The target was a bacterial ferredoxin: MAYKIWVDREACIGAGTCVDIAPNVFALDDEDICVVLDPTGDSDQDILVASQDCPMQCIYLFNPNTDEQVYP

The starting antibody Fv, with heavy (H:) and light (L:) chains each numbered sequentially and target residues left unprefixed, was: VH: QVQLQQSGAELMNPGASVKISCKSTGYTSTLYYLEWVKQRPGHGLEWMGEILIASGFTNHNEKFKGKAIFTADASSNTAYMELSSLTSEDSAVYYCARLRSKKEPGTDYWGQGTLVTVSA VL: DVLMTQTPLSLPVSLGDQASISCRSSQTIKNPRLRNNLEWYLQKPGQSPKLLIYKASNRASGVPDRVSGSGSGTDFTLKISRVEAEDLGVYYCFQDIFGKPTFGGGTKLEIK

Computed backbone of the complex, before any changes:
């Protein structure tokens, strides 16, 4: 299942934990904001861990079929 | 210094397809989202969707799934939008835009708009 | 889907008048940090839209002090204390609700 991923650009501090955990899903842009390259690039579990480890809780995950918020 | 240059106006027959472009200059990174916005006379601005230039990852407004296809050529920092099965309701100005920057809050970049006219 | 309702649709004014434009979102964001995540854009005739206000009340670069925004949650207001010719055009509110960005229907500010 590929999460729908939304990043709160205003809250993101560029900690880089998303890229460390899910490097095929996330990258840091030239403003050091986490952006989504490919939501299927790593496992759903790695994506969840990347979102949980975000210190500002800036990575939102949604069920792609129901649109229900999974995290935070 | 960032500029978004769109392709020129198009006059199209009903049922045809059209592909318009948006080239970014003054910015070498491809790790940004490019937004597409439709403006039909009398209907205001509608967000159609976006594409991350570097990877080609897209998000669509559901209204435009099946109507609009977004692609990008990262090597030329250019986004494309293809509209299919054109009707008079597709007659509009289409904008590309790069919205909001955390490091420069309150900035936005818009292309000049591309007029698409579908003949009756 | 989210609806952004602007009122009025047309606002005829004389130069120097105060103008007030309302925007209402059909959906409330639970996260308090995001309750003021609303922008205002102005599109002058023959031009592309341009950002005026972000986060409900912050002026973009180059926007004069006579233009101000307020509100949070679902109800937002844009005010112009003394309308000048450069303020004429169509104003749009805009909100991104988790990857579903939506413009309001627009308010045309025009001379009586």
């Amino acid at each position: 299942m590929a999460y729908k991923i939304w990043v709160d650009r205003e809250a993101c501090i560029g900690a880089g934990t998303c890229v460390d955990i899910a490097p095929n899903v996330f990258a840091l842009d030239d403003e050091d904001i986490c952006v989504v390259l490919d939501p299927t690039g790593d496992s759903d579990q790695d994506i969840l861990v990347a979102s949980q480890d975000c210190p500002m809780q800036c990575i939102y995950l949604f069920n792609p079929n129901t649109d229900e918020q999974v995290y935070p | 210094q960032v500029q978004l240059q769109q392709s020129g106006a198009e006059l199209m027959n009903p049922g045809a397809s059209v592909k318009i472009s948006c080239k970014s200059t003054g910015y070498t990174s491809t790790l940004y989202y490019l937004e597409w916005v439709k403006q039909r006379p009398g209907h205001g601005l509608e967000w159609m969707g976006e594409i991350l230039i570097a990877s080609g990852f897209t998000n669509h407004n559901e209204k435009f799934k099946g109507k609009a296809i977004f692609t990008a050529d990262a090597s030329s920092n250019t986004a494309y939008m293809e509209l299919s099965s054109l009707t008079s309701e597709d007659s509009a100005v289409y904008y590309c835009a790069r919205l909001r920057s955390k490091k420069e809050p309150g900035t936005d970049y818009w292309g000049q708009g591309t007029l698409v006219t579908v003949s009756a | 889907d989210v609806l952004m309702t602007q009122t009025p649709l047309s606002l005829p004014v004389s130069l120097g008048d105060q103008a007030s434009i309302s925007c209402r979102s059909s959906q409330t964001i639970k996260n308090p940090r995001l309750r003021n995540n609303l922008e205002w854009y102005l599109q002058k005739p023959g031009q592309s839209p341009k950002l005026l206000i972000y986060k409900a009340s912050n002026r973009a670069s180059g926007v004069p002090d006579r233009v101000s925004g307020s509100g949070s949650g679902t109800d937002f207001t844009l005010k112009i204390s003394r309308v000048e010719a450069e303020d004429l055009g169509v104003y749009y509110c805009f909100q991104d609700i988790f990857g579903k960005p939506t413009f309001g229907g627009g308010t045309k500010l025009e001379i009586k």

All structures and effects on binding described here were a prediction model's estimates, presumably reasonable but never measured.

The H:P105S mutant had a higher predicted affinity than the starting design and became the baseline. Neither proline nor serine at this CDR-H3 position made steady contact with the target, and H:K103 lost its hydrogen bond to the D30 backbone. The contacts did not explain the gain, although removing proline may have freed the loop.

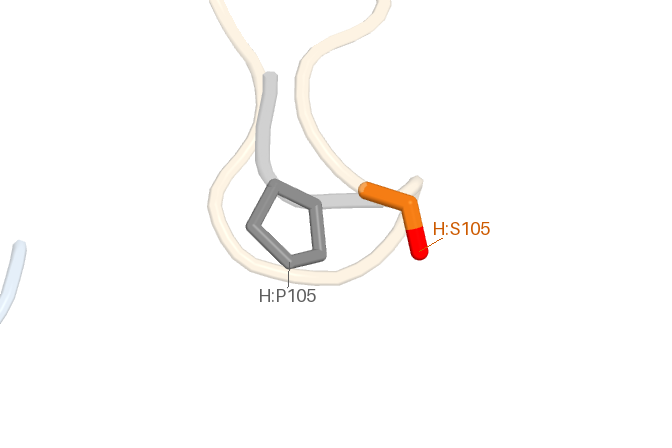
H:P105S, with no target residue close enough to draw; in all close-ups the old side chain is gray, the new one orange and target residues blue. Here and below, any dashes link polar atoms that lie close in one sampled model; some don't hold up in repeat predictions, and the text doesn't count them.

Relative to the baseline, H:S55I made the modelled interaction much weaker. The CDR-H2 serine had both rested against L37 and hydrogen-bonded to its backbone, whereas isoleucine kept only the packing. H:L52 lost contact with V35, H:F57 with V36, and L:D96 lost its hydrogen bond to W6. New contacts, including a salt bridge from H:R98 to D30, did not compensate. The serine's hydroxyl probably helped to anchor the loop.

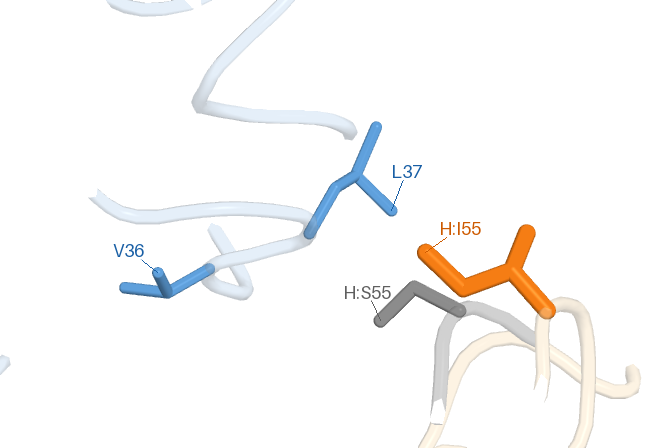
H:S55I beside V36 and L37.

Together, H:R100Y and H:K102Y in CDR-H3 were predicted to be unfavorable for binding. The original residues had made little contact, while H:Y100 brushed R9 and H:Y102 lay against R9 and E10. The L:D96 bond to W6 was lost. Removing two positive charges near an acidic target may have cost more than the rings returned, but neither mutation was tested alone.

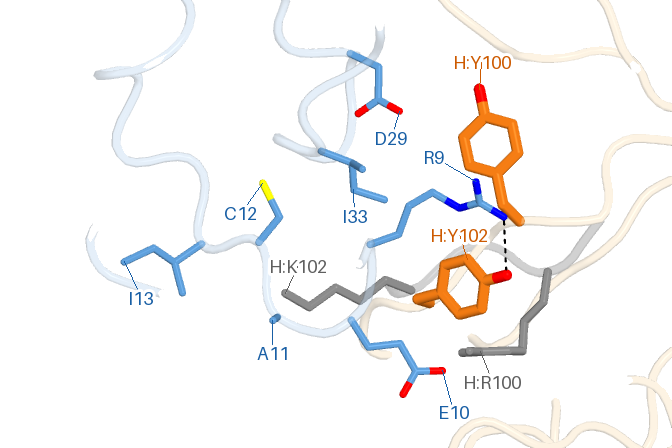
H:R100Y and H:K102Y near R9, E10, A11, C12 and I33.

L:G99W was expected to leave the antibody about as able to bind as before, and was not kept. In CDR-L3, glycine had only grazed W6, whereas tryptophan spread over K4, I5, W6 and F62. However, L:D96 lost its bond to W6 and L:K100 its salt bridge with D67, so the added packing may simply have offset lost polar contacts.

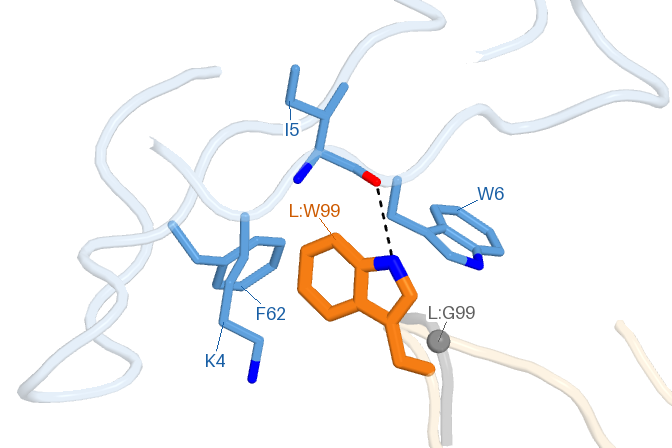
L:G99W with K4, I5, W6 and F62.

With H:K103N and L:F98M, the computed interaction lost much of its strength. The lysine had only skimmed E31, and the asparagine that replaced it hydrogen-bonded to R9 through its own backbone. In CDR-L3, methionine met the same aromatic patch as phenylalanine (W6, Y60 and F62), though L:D96 again lost its bond to W6. The missing charge, the missing ring or both could have been responsible.

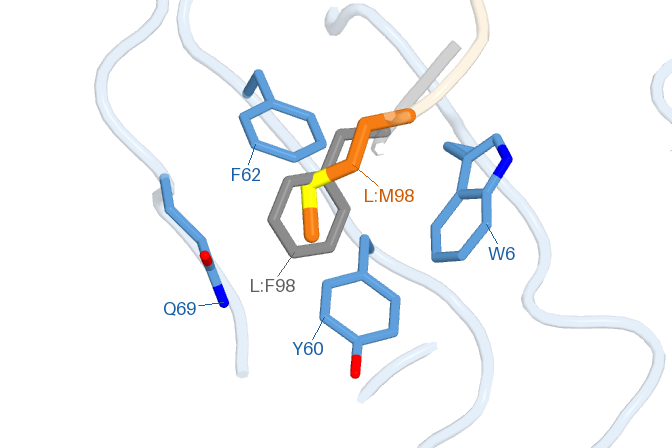
L:F98M against W6, Y60 and F62.

The mutant combining H:Y27K and L:F98T had a far lower predicted affinity than the baseline. The CDR-H1 tyrosine had packed against D30 and hydrogen-bonded to it, while lysine hardly reached it despite its complementary charge. The short threonine left the aromatic patch and only grazed K4. Both positions lost their hold, so the cost could not be assigned to either.

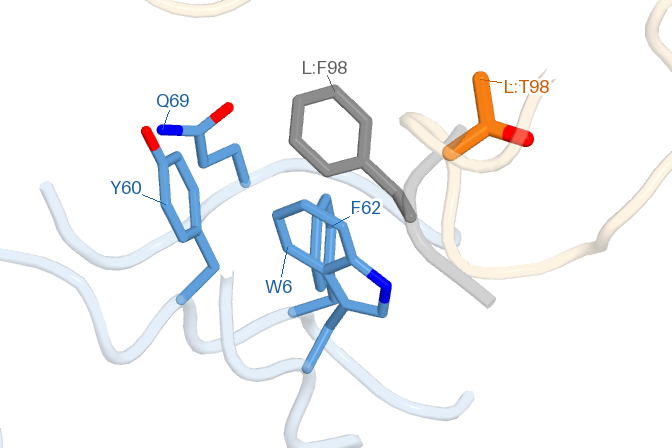
L:F98T with W6, Y60 and F62.

H:R100K made the modelled interaction stronger and was carried into the baseline. Arginine had made no steady contact, but lysine lay against R9 and hydrogen-bonded to it through its own backbone. The slimmer side chain may have let CDR-H3 settle closer while retaining its charge. The gain came despite the loss of the salt bridge between L:K100 and D67.

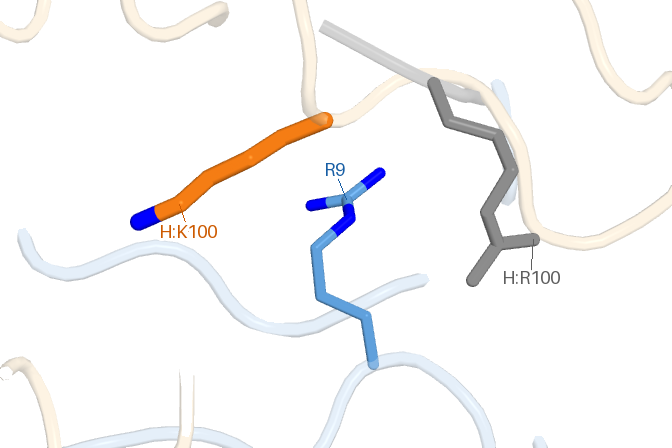
H:R100K beside R9, with the old antibody superimposed on the new pose.

The pairing of L:R33M with L:F98M was predicted to be highly unfavorable. In CDR-L1, arginine had hydrogen-bonded to the M56 backbone, and methionine, whose side chain has no donor, made no lasting contact. L:M98 again reached W6, Y60 and F62. Its presence in another poor mutant suggested that a flexible chain was no substitute for the ring, although its effect was not isolated.

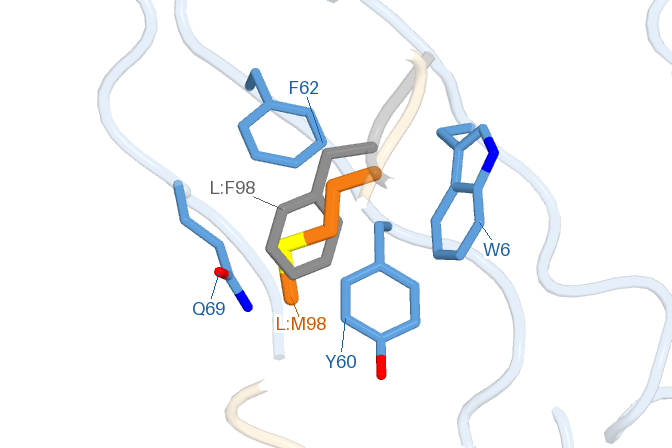
L:F98M among W6, Y60 and F62.

L:N31D with L:D96Y was expected to leave the antibody far less able to bind. The CDR-L1 asparagine had hydrogen-bonded to Y60, whereas aspartate lost that bond and sat near the like charge of D8. In CDR-L3, a light touch on W6 gave way to no steady contact. H:K100 also lost its bond to R9 and L:L34 its packing on W6, despite a new salt bridge from L:R35 to D8. Repulsion was a plausible cause, but the tyrosine may have contributed.

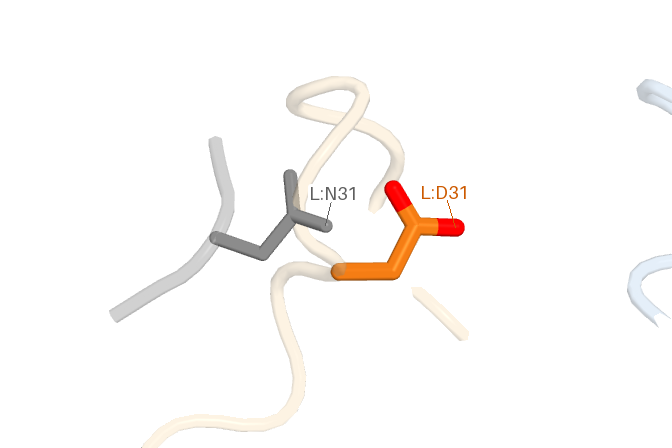
L:N31D, with the old antibody superimposed on the new pose and no target residue close enough to draw.

The computed interaction of the H:S55L mutant fell far below that of the baseline. Like isoleucine, leucine kept the packing against L37 but lost the backbone hydrogen bond. H:L52 slipped off V35, and H:F57 off V36 and P39, while H:R98 paired with D30 but also approached the like-charged R9. Both substitutions suggested that this site needed a small polar group more than additional hydrophobic bulk.

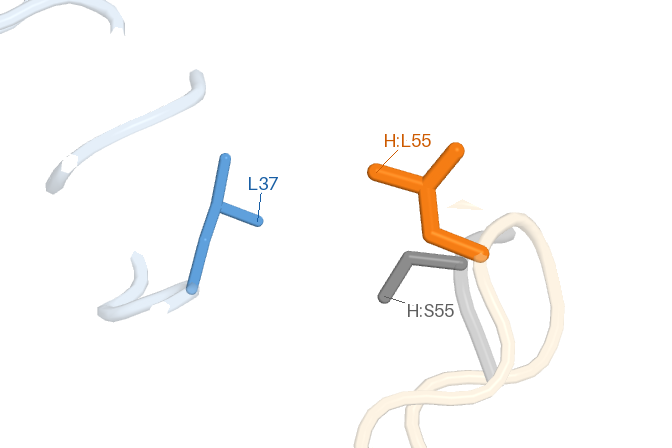
H:S55L beside L37, with the old antibody superimposed on the new pose.

The L:L34M mutant had a lower predicted affinity than the baseline. Leucine and methionine both packed against W6 from CDR-L1, so the contacts did not account for the difference. The branched, less flexible leucine may have fitted the indole ring better.

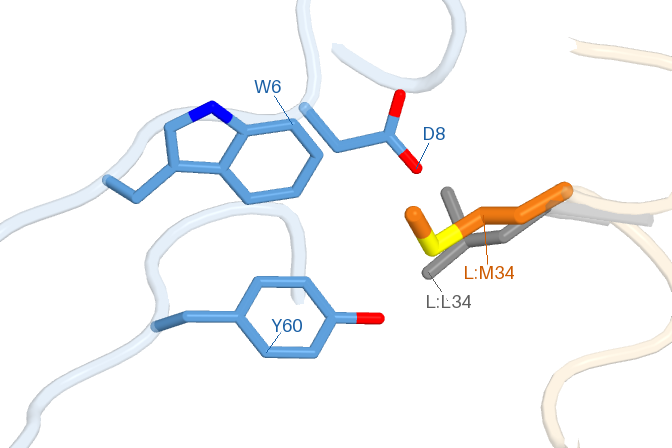
L:L34M near W6, D8 and Y60.

L:F98I weakened the modelled interaction. Isoleucine kept contact with W6 and F62 but no longer reached Y60. This mutation stood alone, and it suggested that hydrophobicity was not sufficient here: the broad, flat phenyl ring probably matched the aromatic patch better than the aliphatic side chains did.

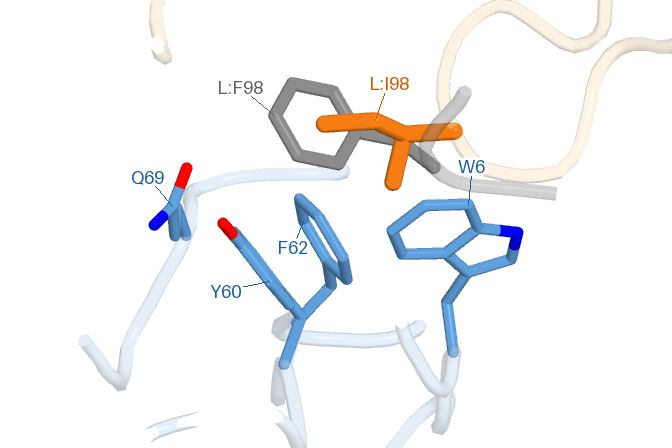
L:F98I with W6, Y60 and F62.

L:D96N was predicted to be roughly neutral for binding, and the baseline stayed unchanged. Aspartate and asparagine each made only glancing contact with W6, and L:K100 regained its salt bridge with D67. The negative charge at L:96 thus appeared dispensable when size and polarity were preserved.

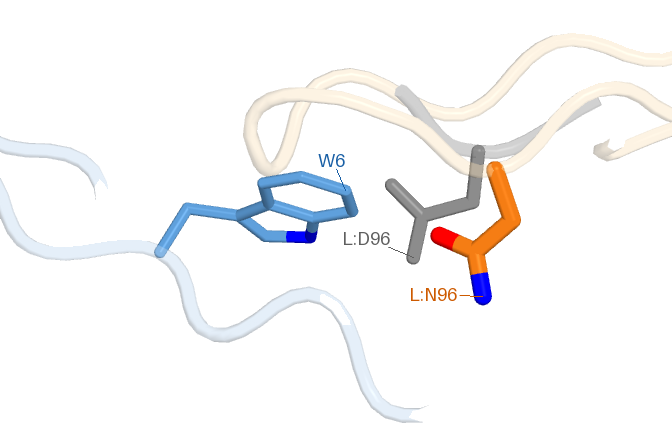
L:D96N beside W6.

H:Y33G with L:R33K was expected to leave the antibody less able to bind. The CDR-H1 tyrosine had packed against V35 and hydrogen-bonded to the V36 backbone. Glycine did neither, and H:F57 lost contact with L37. Lysine preserved the arginine's bond to the M56 backbone, and L:K100 paired with D67 again. Loss of the tyrosine was the likelier cause, although the mutations were not separated.

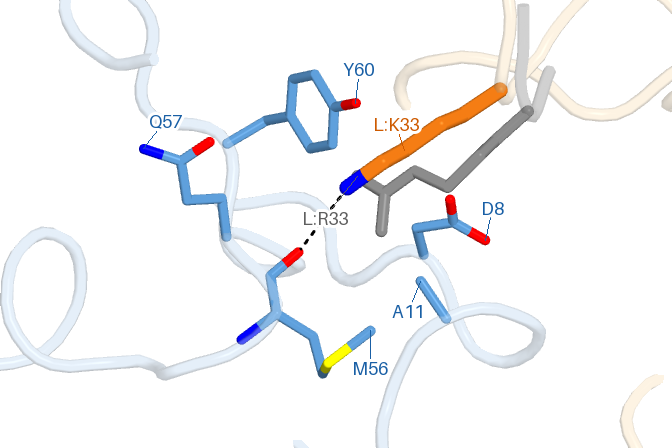
L:R33K near D8, A11, M56, Q57 and Y60.

With H:F57N and H:E104R, the computed interaction gained strength, and both mutations entered the baseline. In CDR-H2, phenylalanine had lain across V36, L37 and P39, whereas asparagine kept the L37 contact and hydrogen-bonded to the V36 backbone. In CDR-H3, a glutamate that grazed E31 became an arginine bonded to the E31 backbone. L:R33 also gained a bond to the Q57 backbone. Backbone recognition and charge reversal near an acidic loop could each have helped, but neither mutation could be credited alone.

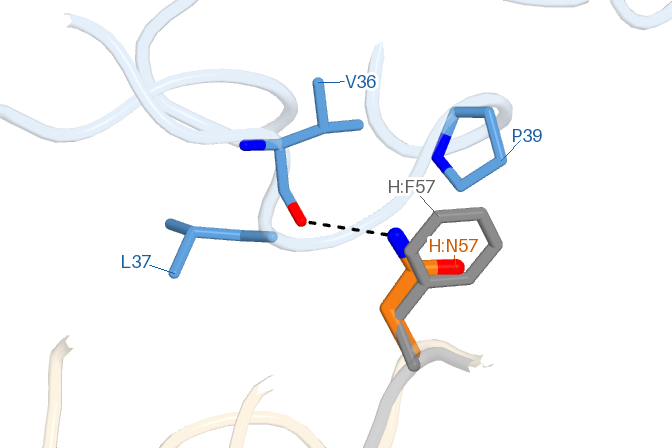
H:F57N with V36, L37 and P39.

The L:R33H mutant had about the same predicted affinity as the baseline and was not adopted. Arginine had formed a salt bridge with D8, packed against A11 and bonded to the backbones of M56 and Q57. Histidine instead hydrogen-bonded to D8 and rested against E10. A different polar arrangement apparently served about as well.

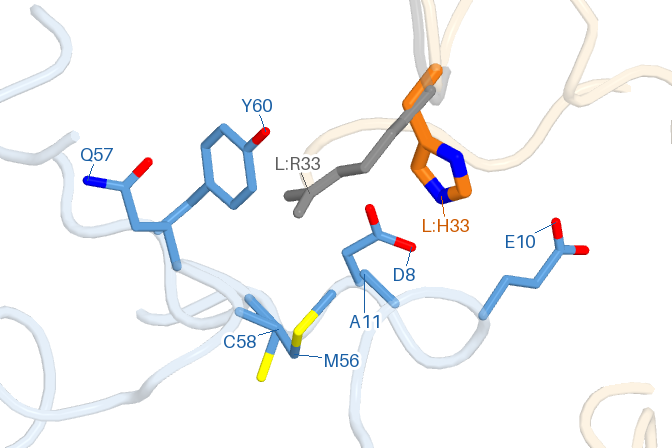
L:R33H near D8, E10, A11, M56 and Q57.

The best design carried H:F57N, H:R100K, H:E104R and H:P105S, and was predicted to bind far better than the starting antibody, with a confidently modelled interface: VH: QVQLQQSGAELMNPGASVKISCKSTGYTSTLYYLEWVKQRPGHGLEWMGEILIASGNTNHNEKFKGKAIFTADASSNTAYMELSSLTSEDSAVYYCARLKSKKRSGTDYWGQGTLVTVSA VL: DVLMTQTPLSLPVSLGDQASISCRSSQTIKNPRLRNNLEWYLQKPGQSPKLLIYKASNRASGVPDRVSGSGSGTDFTLKISRVEAEDLGVYYCFQDIFGKPTFGGGTKLEIK

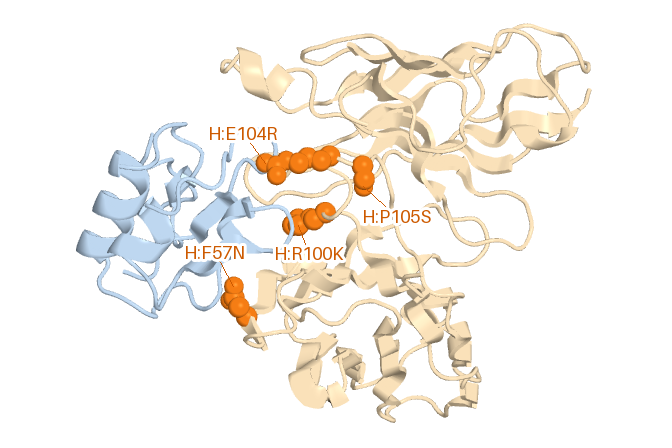
The final complex, with the target pale blue, the antibody pale orange and the side chains that differ from the start shown as orange spheres.

Overall, the predictions favored a different chemistry on each part of this target. The aromatic patch of W6, Y60 and F62 was best served by phenylalanine at L:98 and leucine at L:34. Beside them, the preferred design had a neutral hydrogen-bonding residue at L:31, a small polar one at L:96, and arginine at L:33 facing D8, where histidine did about as well. The stretch from V35 to L37 favored packing combined with hydrogen bonds to its backbone, supplied by H:Y33, H:L52, H:S55 and H:N57. The largely acidic loops around E10 and E31 suited a basic CDR-H3 with H:K100, H:K103 and H:R104, supported by serine at H:105, while H:Y27 held D30. Support for several of these positions came only from paired mutations.

The predictions argued against bulky hydrophobic residues at H:55, non-aromatic replacements at L:98 and methionine at L:34. Less certainly, they disfavored an added negative charge near D8, removal of positive charge from CDR-H3 and loss of the CDR-H1 tyrosines. Extra packing alone, as with L:G99W, brought no predicted gain.